The target is YtkA-like domain-containing protein.

Target sequence: MKQRWLTATVLGVVALSGCSEKEETPSLSAEAIEVAFEMAEEQLELENIVLEAKVMQGDEPVDDAEEVVFEVWPYDDREESEFHEASYAESGLYQAPLALEEAGIYMVQVHVTARGMHVMPTQPLFAGEISESEIEQFEEGN

Starting minibinder sequence: QPPPDFPGDPDVPVPIKAPESPEGIDEFFDERVRKYGLDPDSPRVQRYYEFMREIYERRFRRLRQ

All structures and binding effects here are computational predictions, with no experimental measurement behind them.

## Mutant 1: F51I and Y56A

For this binder, F51I with Y56A is predicted to hinder binding severely. Both sit in helix 2. Isoleucine keeps the phenylalanine's contacts with target V69, F83 and E85 but misses H84, while alanine gives up the tyrosine's packing against target E66 and hydrogen bond to E67. Hydrogen bonds also disappear elsewhere, including the backbone link from binder I16 to target M117. Removing both rings probably loosens the fit, though neither change is isolated. The starting design remains the current lead.

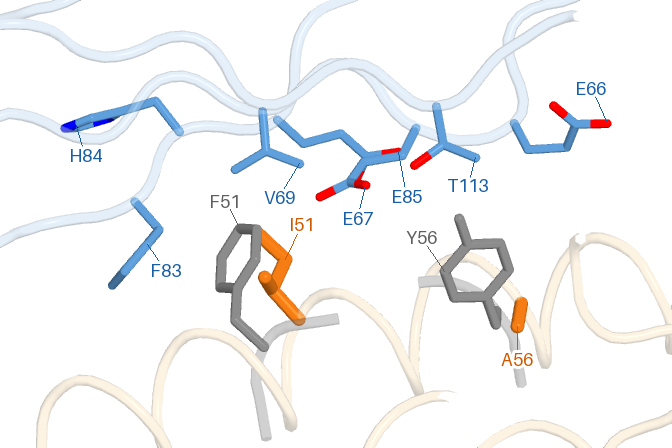
F51I and Y56A beside target E66, E67, V69, F83, H84 and E85, with old side chains gray, new ones orange and target residues blue. Here and below, any dashes link polar atoms that lie close in one sampled model; the description keeps to bonds found in a majority of the models.

## Mutant 2: P10L

The model suggests that P10L leaves affinity about where it was. This loop position stops resting against target M120 but retains its backbone hydrogen bond to it, which may matter more than the side chain. The change is not kept.

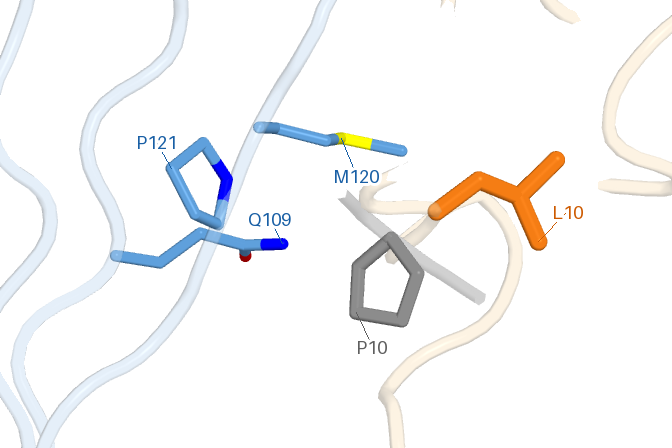
P10L near target Q109, M120 and P121.

## Mutant 3: M52L

Against the target, the M52L form is predicted to perform better than the current lead. In helix 2, methionine touches target E67 and V69, whereas leucine touches only E67. The contacts do not explain the gain, although a less flexible, helix-friendly side chain may settle more easily. M52L is carried forward.

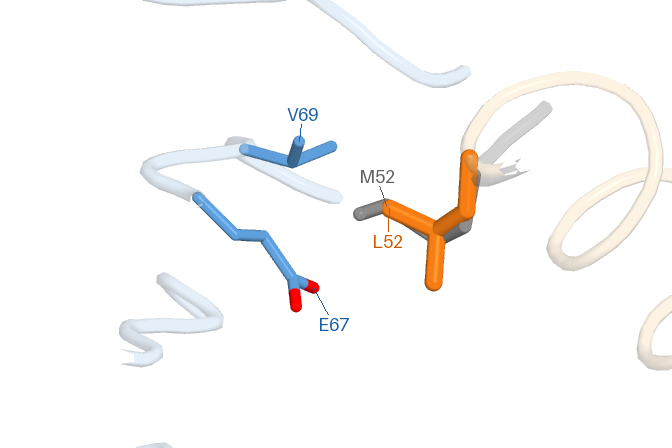
M52L beside target E67 and V69.

## Mutant 4: A18R

Once A18R is introduced, the modelled interaction weakens sharply. This loop residue still lies against target E66 and adds a salt bridge to it. However, binder I16 trades its backbone hydrogen bond with target M117 for packing, and binder Y56 loses its bond to target E67. The bulky arginine may displace the loop, costing more than the charge pair returns. Alanine stays.

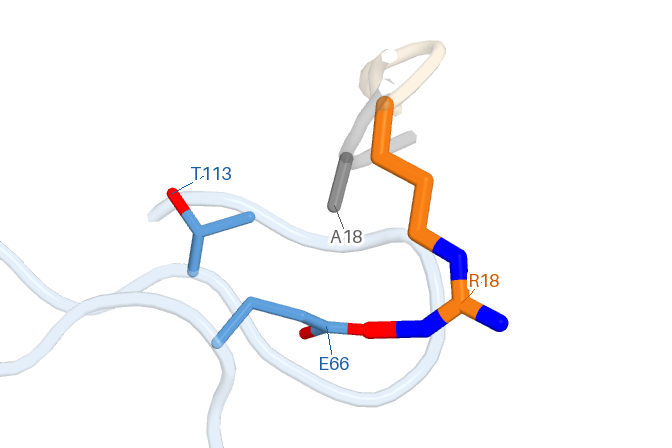
A18R with target E66 and T113.

## Mutant 5: Y56W

If Y56W goes ahead, the current lead is expected to be roughly matched as a binder. Tyrosine's contacts with target E66 and E67 give way to a hydrogen bond from tryptophan to the E66 backbone. Another aromatic ring seems acceptable, and the bond to E67 looks dispensable. The change is not adopted.

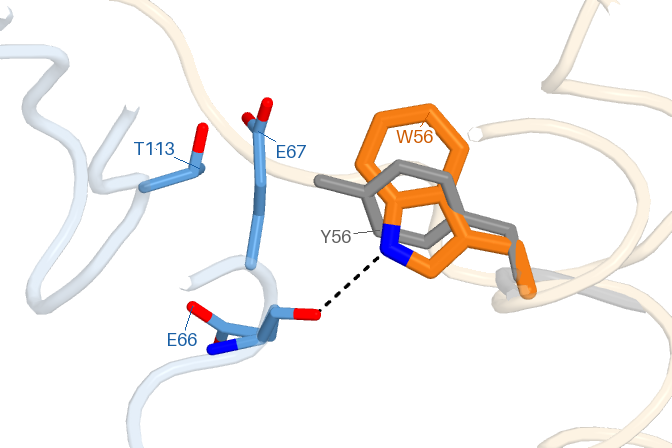
Y56W near target E66, E67 and T113.

## Mutant 6: F6Q and R59F

For this binder, F6Q with R59F is computed to hinder binding. Loop residue 6 loses its contact with target M120, and residue 59 in helix 2 no longer leans on target E66. Arginine plausibly suits that acidic neighbour better than phenylalanine does, but this mutant cannot separate the changes. Both are dropped.

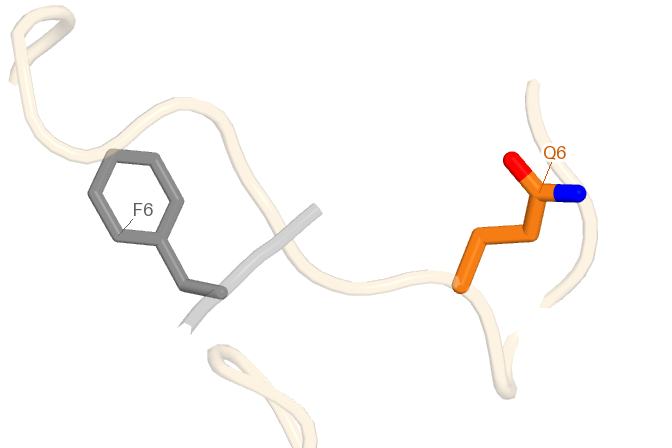
F6Q, with the old binder overlaid on the new pose and no target residue near enough to draw.

## Mutant 7: F6L and Y48N

The model suggests that F6L with Y48N leaves affinity far lower than before. In the current lead, F6 touches target M120, while Y48 in helix 2 hydrogen-bonds to target E67 and H111 and nestles against F83 and H111. The mutant cannot be placed reliably, so its contacts are unknown. Asparagine is probably too short to replace both the ring and its hydroxyl. Neither change is kept.

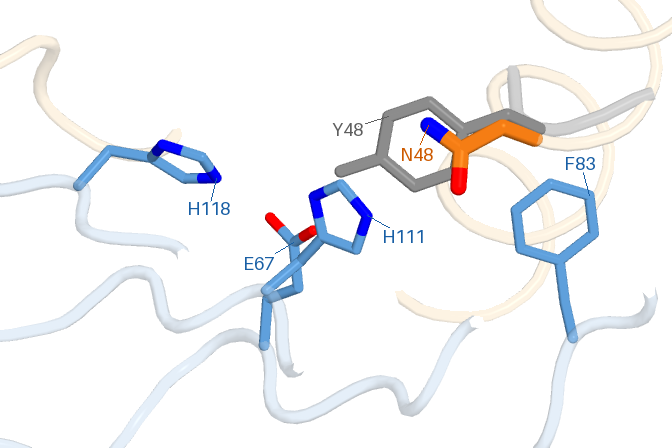
Y48N overlaid on the earlier design's pose, with target E67, F83, H111 and H118.

## Mutant 8: P10V

The P10V form is predicted to perform on a par with the current lead. Valine preserves both the backbone hydrogen bond and the packing with target M120, while other contacts shift in both directions. As with leucine, a different hydrophobic residue seems tolerated without benefit. Proline stays.

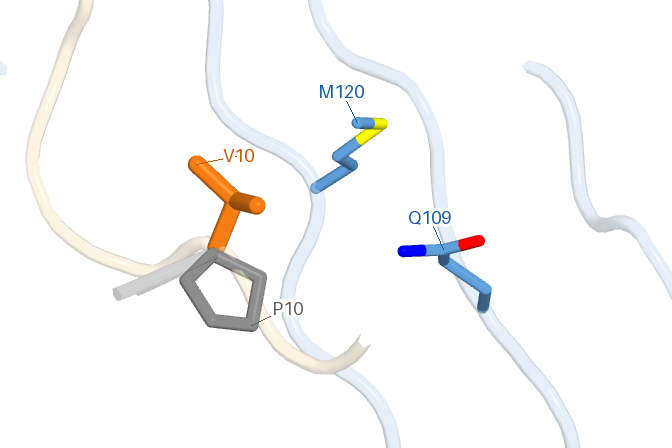
P10V beside target Q109 and M120.

## Mutant 9: F6L

Once F6L is introduced alone, the computed interaction persists at about the same strength. Leucine loses phenylalanine's contact with target M120, so that contact appears to matter little. This points to Y48N as the damaging change in mutant 7. The current lead keeps F6.

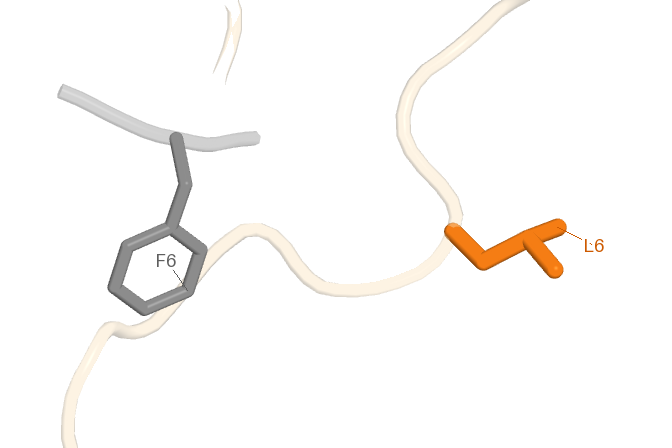
F6L, with the old binder superimposed on the new pose and no target residue within drawing range.

## Mutant 10: V14H

If V14H goes ahead, the current lead is expected to remain the better binder. Both residues make the same backbone hydrogen bond from the loop to target H118, so contacts leave the loss unexplained. Perhaps beta-branched valine favors the extended shape that such pairing needs. Valine is retained.

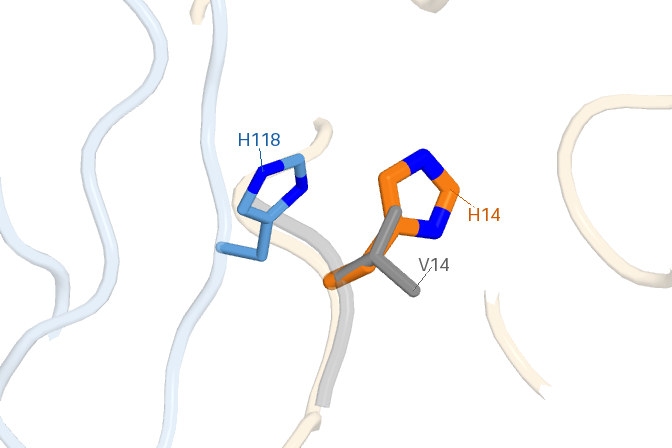
V14H next to target H118.

## Mutant 11: Y56F and R64Q

For this binder, Y56F with R64Q is predicted to help binding. Phenylalanine stays against target E66 but lacks the hydroxyl that bonds to E67, again suggesting that the ring is the useful part. Residue 64, late in helix 2, has no lasting target contact in either form. Credit cannot be divided, and both changes join the current lead.

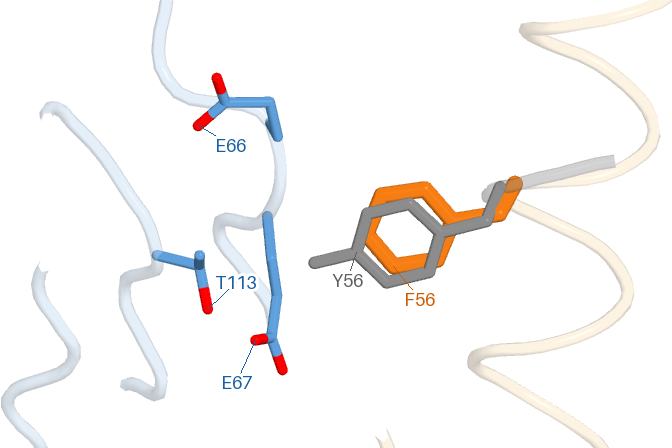
Y56F with target E66, E67 and T113.

## Mutant 12: P10R, R47H and R59E

The model suggests that P10R, R47H and R59E together leave affinity much lower. Beforehand, binder P10 grazes target V119, M120 and P121, R47 in helix 2 hydrogen-bonds to the target backbone at E79 and S81, and binder R59 rests on target E66. No dependable bound arrangement emerges for the mutant. Histidine may lack the reach, and glutamate may be repelled by E66, but neither is tested alone. All are discarded.

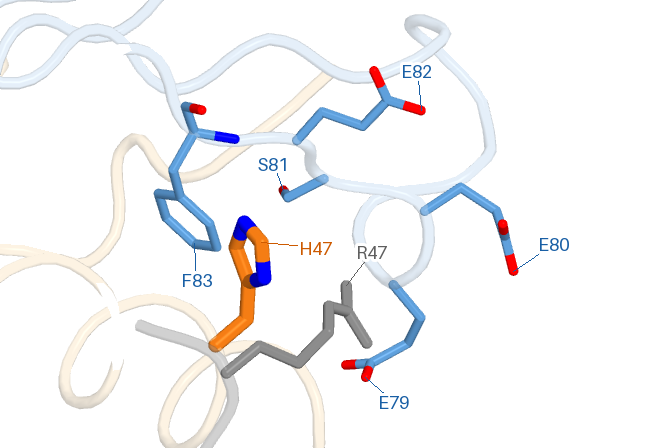
R47H overlaid on the earlier design's pose, alongside target E79 through F83.

## Mutant 13: D11E, P13N and A18V

The form carrying D11E, P13N and A18V is predicted to perform far worse than the current lead. In the lead's loop, D11 brushes target V119 and P121, P13 sits against target A32, I33 and M117, and A18 meets target E66. The mutant's placement is too uncertain to give contacts. Polar asparagine may suit that hydrophobic patch poorly, and valine may crowd position 18. None is kept.

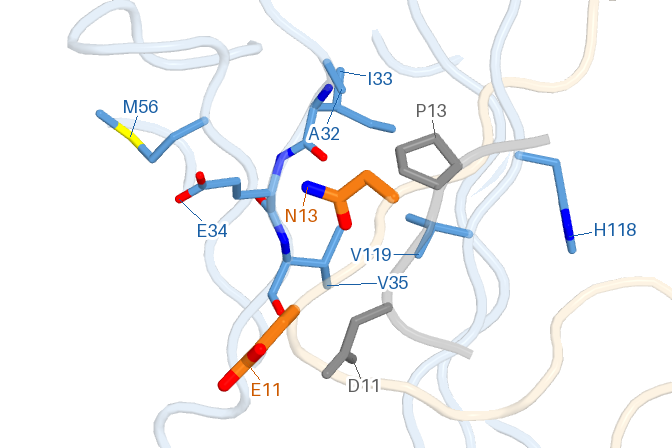
P13N and D11E overlaid on the earlier design's pose, with target residues including A32, I33, H118 and V119.

## Mutant 14: D11E, V14A and R44K

Once D11E, V14A and R44K are introduced, the modelled interaction weakens greatly. Binder residue 11 loses its faint contacts, and residue 14 loses its backbone hydrogen bond to target H118. In helix 2, lysine keeps arginine's salt bridge to target E71 and its closeness to positively charged R78, but no longer reaches S81. The lost backbone pairing is a plausible cause, consistent with a preference for valine at 14, though the changes are confounded. The current lead stands.

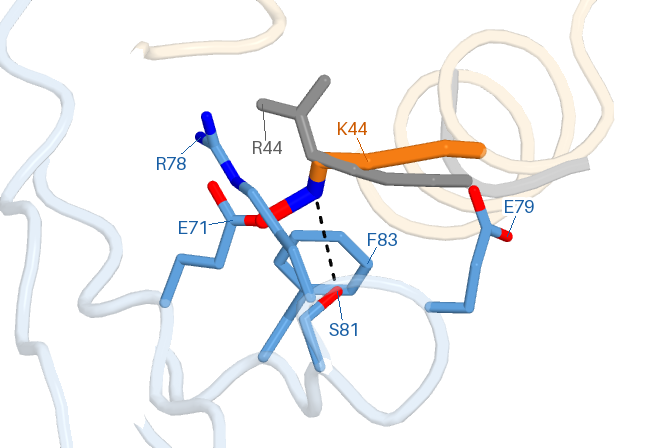
R44K among target E71, R78, E79, S81 and F83.

## Mutant 15: G24E, R32L and Y49F

If G24E, R32L and Y49F go ahead, the current lead is expected to be outperformed. In helix 1, leucine surrenders arginine's salt bridge to target E67 and hydrogen bond to H118 but still presses against H118. Nearby, binder F28 gains contact with target T113. Binder positions 24 (helix 1) and 49 (helix 2) make no stable target contact before or after. Hydrophobic packing may outweigh the polar bonds, or replacing glycine may steady the helix. All three changes are carried forward.

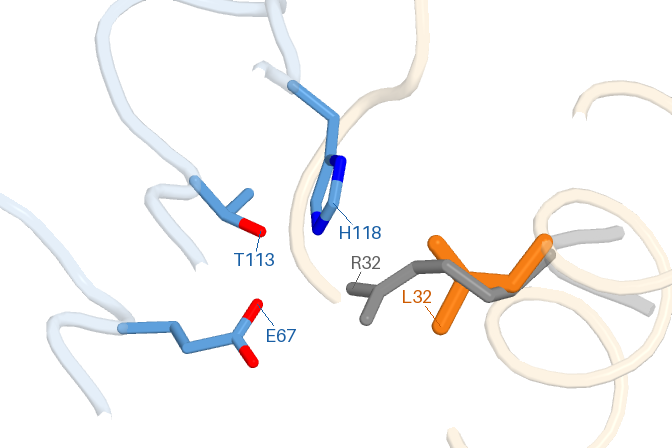
R32L beside target E67, T113 and H118.

## Mutant 16: D11G and F28Q

For this binder, D11G with F28Q is predicted to hinder binding badly. Glycine loses aspartate's glancing contacts with target V119, P121 and T122, and glutamine loses the ring's packing against target T113. Binder P13 also slips off target I33 and M117. A floppier loop, a less hydrophobic helix 1, or both could be responsible. Neither change is adopted.

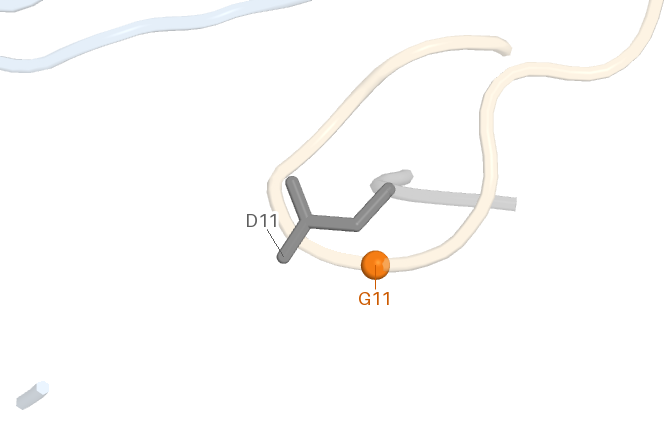
D11G, with the old binder overlaid on the new pose and no target residue close enough to show.

## What this target wants

The best design overall is mutant 15, which carries G24E, R32L, Y49F, M52L, Y56F and R64Q. It is predicted to bind far better than the starting design, with a confidently modelled interface.

Final sequence: QPPPDFPGDPDVPVPIKAPESPEEIDEFFDELVRKYGLDPDSPRVQRYFEFLREIFERRFRRLQQ

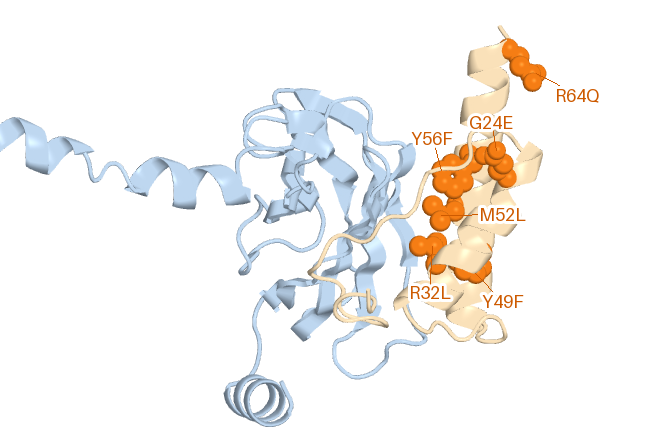
The final complex, with the target pale blue, the binder pale orange and side chains that differ from the start as orange spheres.

The predictions favor a binder loop whose backbone at P10, V14 and I16 pairs with target G116, M117, H118 and M120. Position 10 accepts proline, valine or leucine, while valine at 14 and small alanine at 18 fare best among those tried. Binder P13 covers the hydrophobic patch around target A32 and I33.

On the helices, they favor hydrophobic and aromatic side chains: F28 on target T113, L32 and Y36 on target H118, F51 on target V69 and F83, L52 on target E67, and a ring at 56 beside target E66. Binder Y48, which supplies both packing and hydrogen bonds, appears especially important. Binder arginines 44, 47, 58 and 59 meet the acidic surface at target E71, E79, E85 and E66, respectively, though none is tested alone.

The predictions argue against shrinking the helices' interface aromatics, disturbing the loop's backbone pairing, or adding a salt bridge at the expense of that pairing.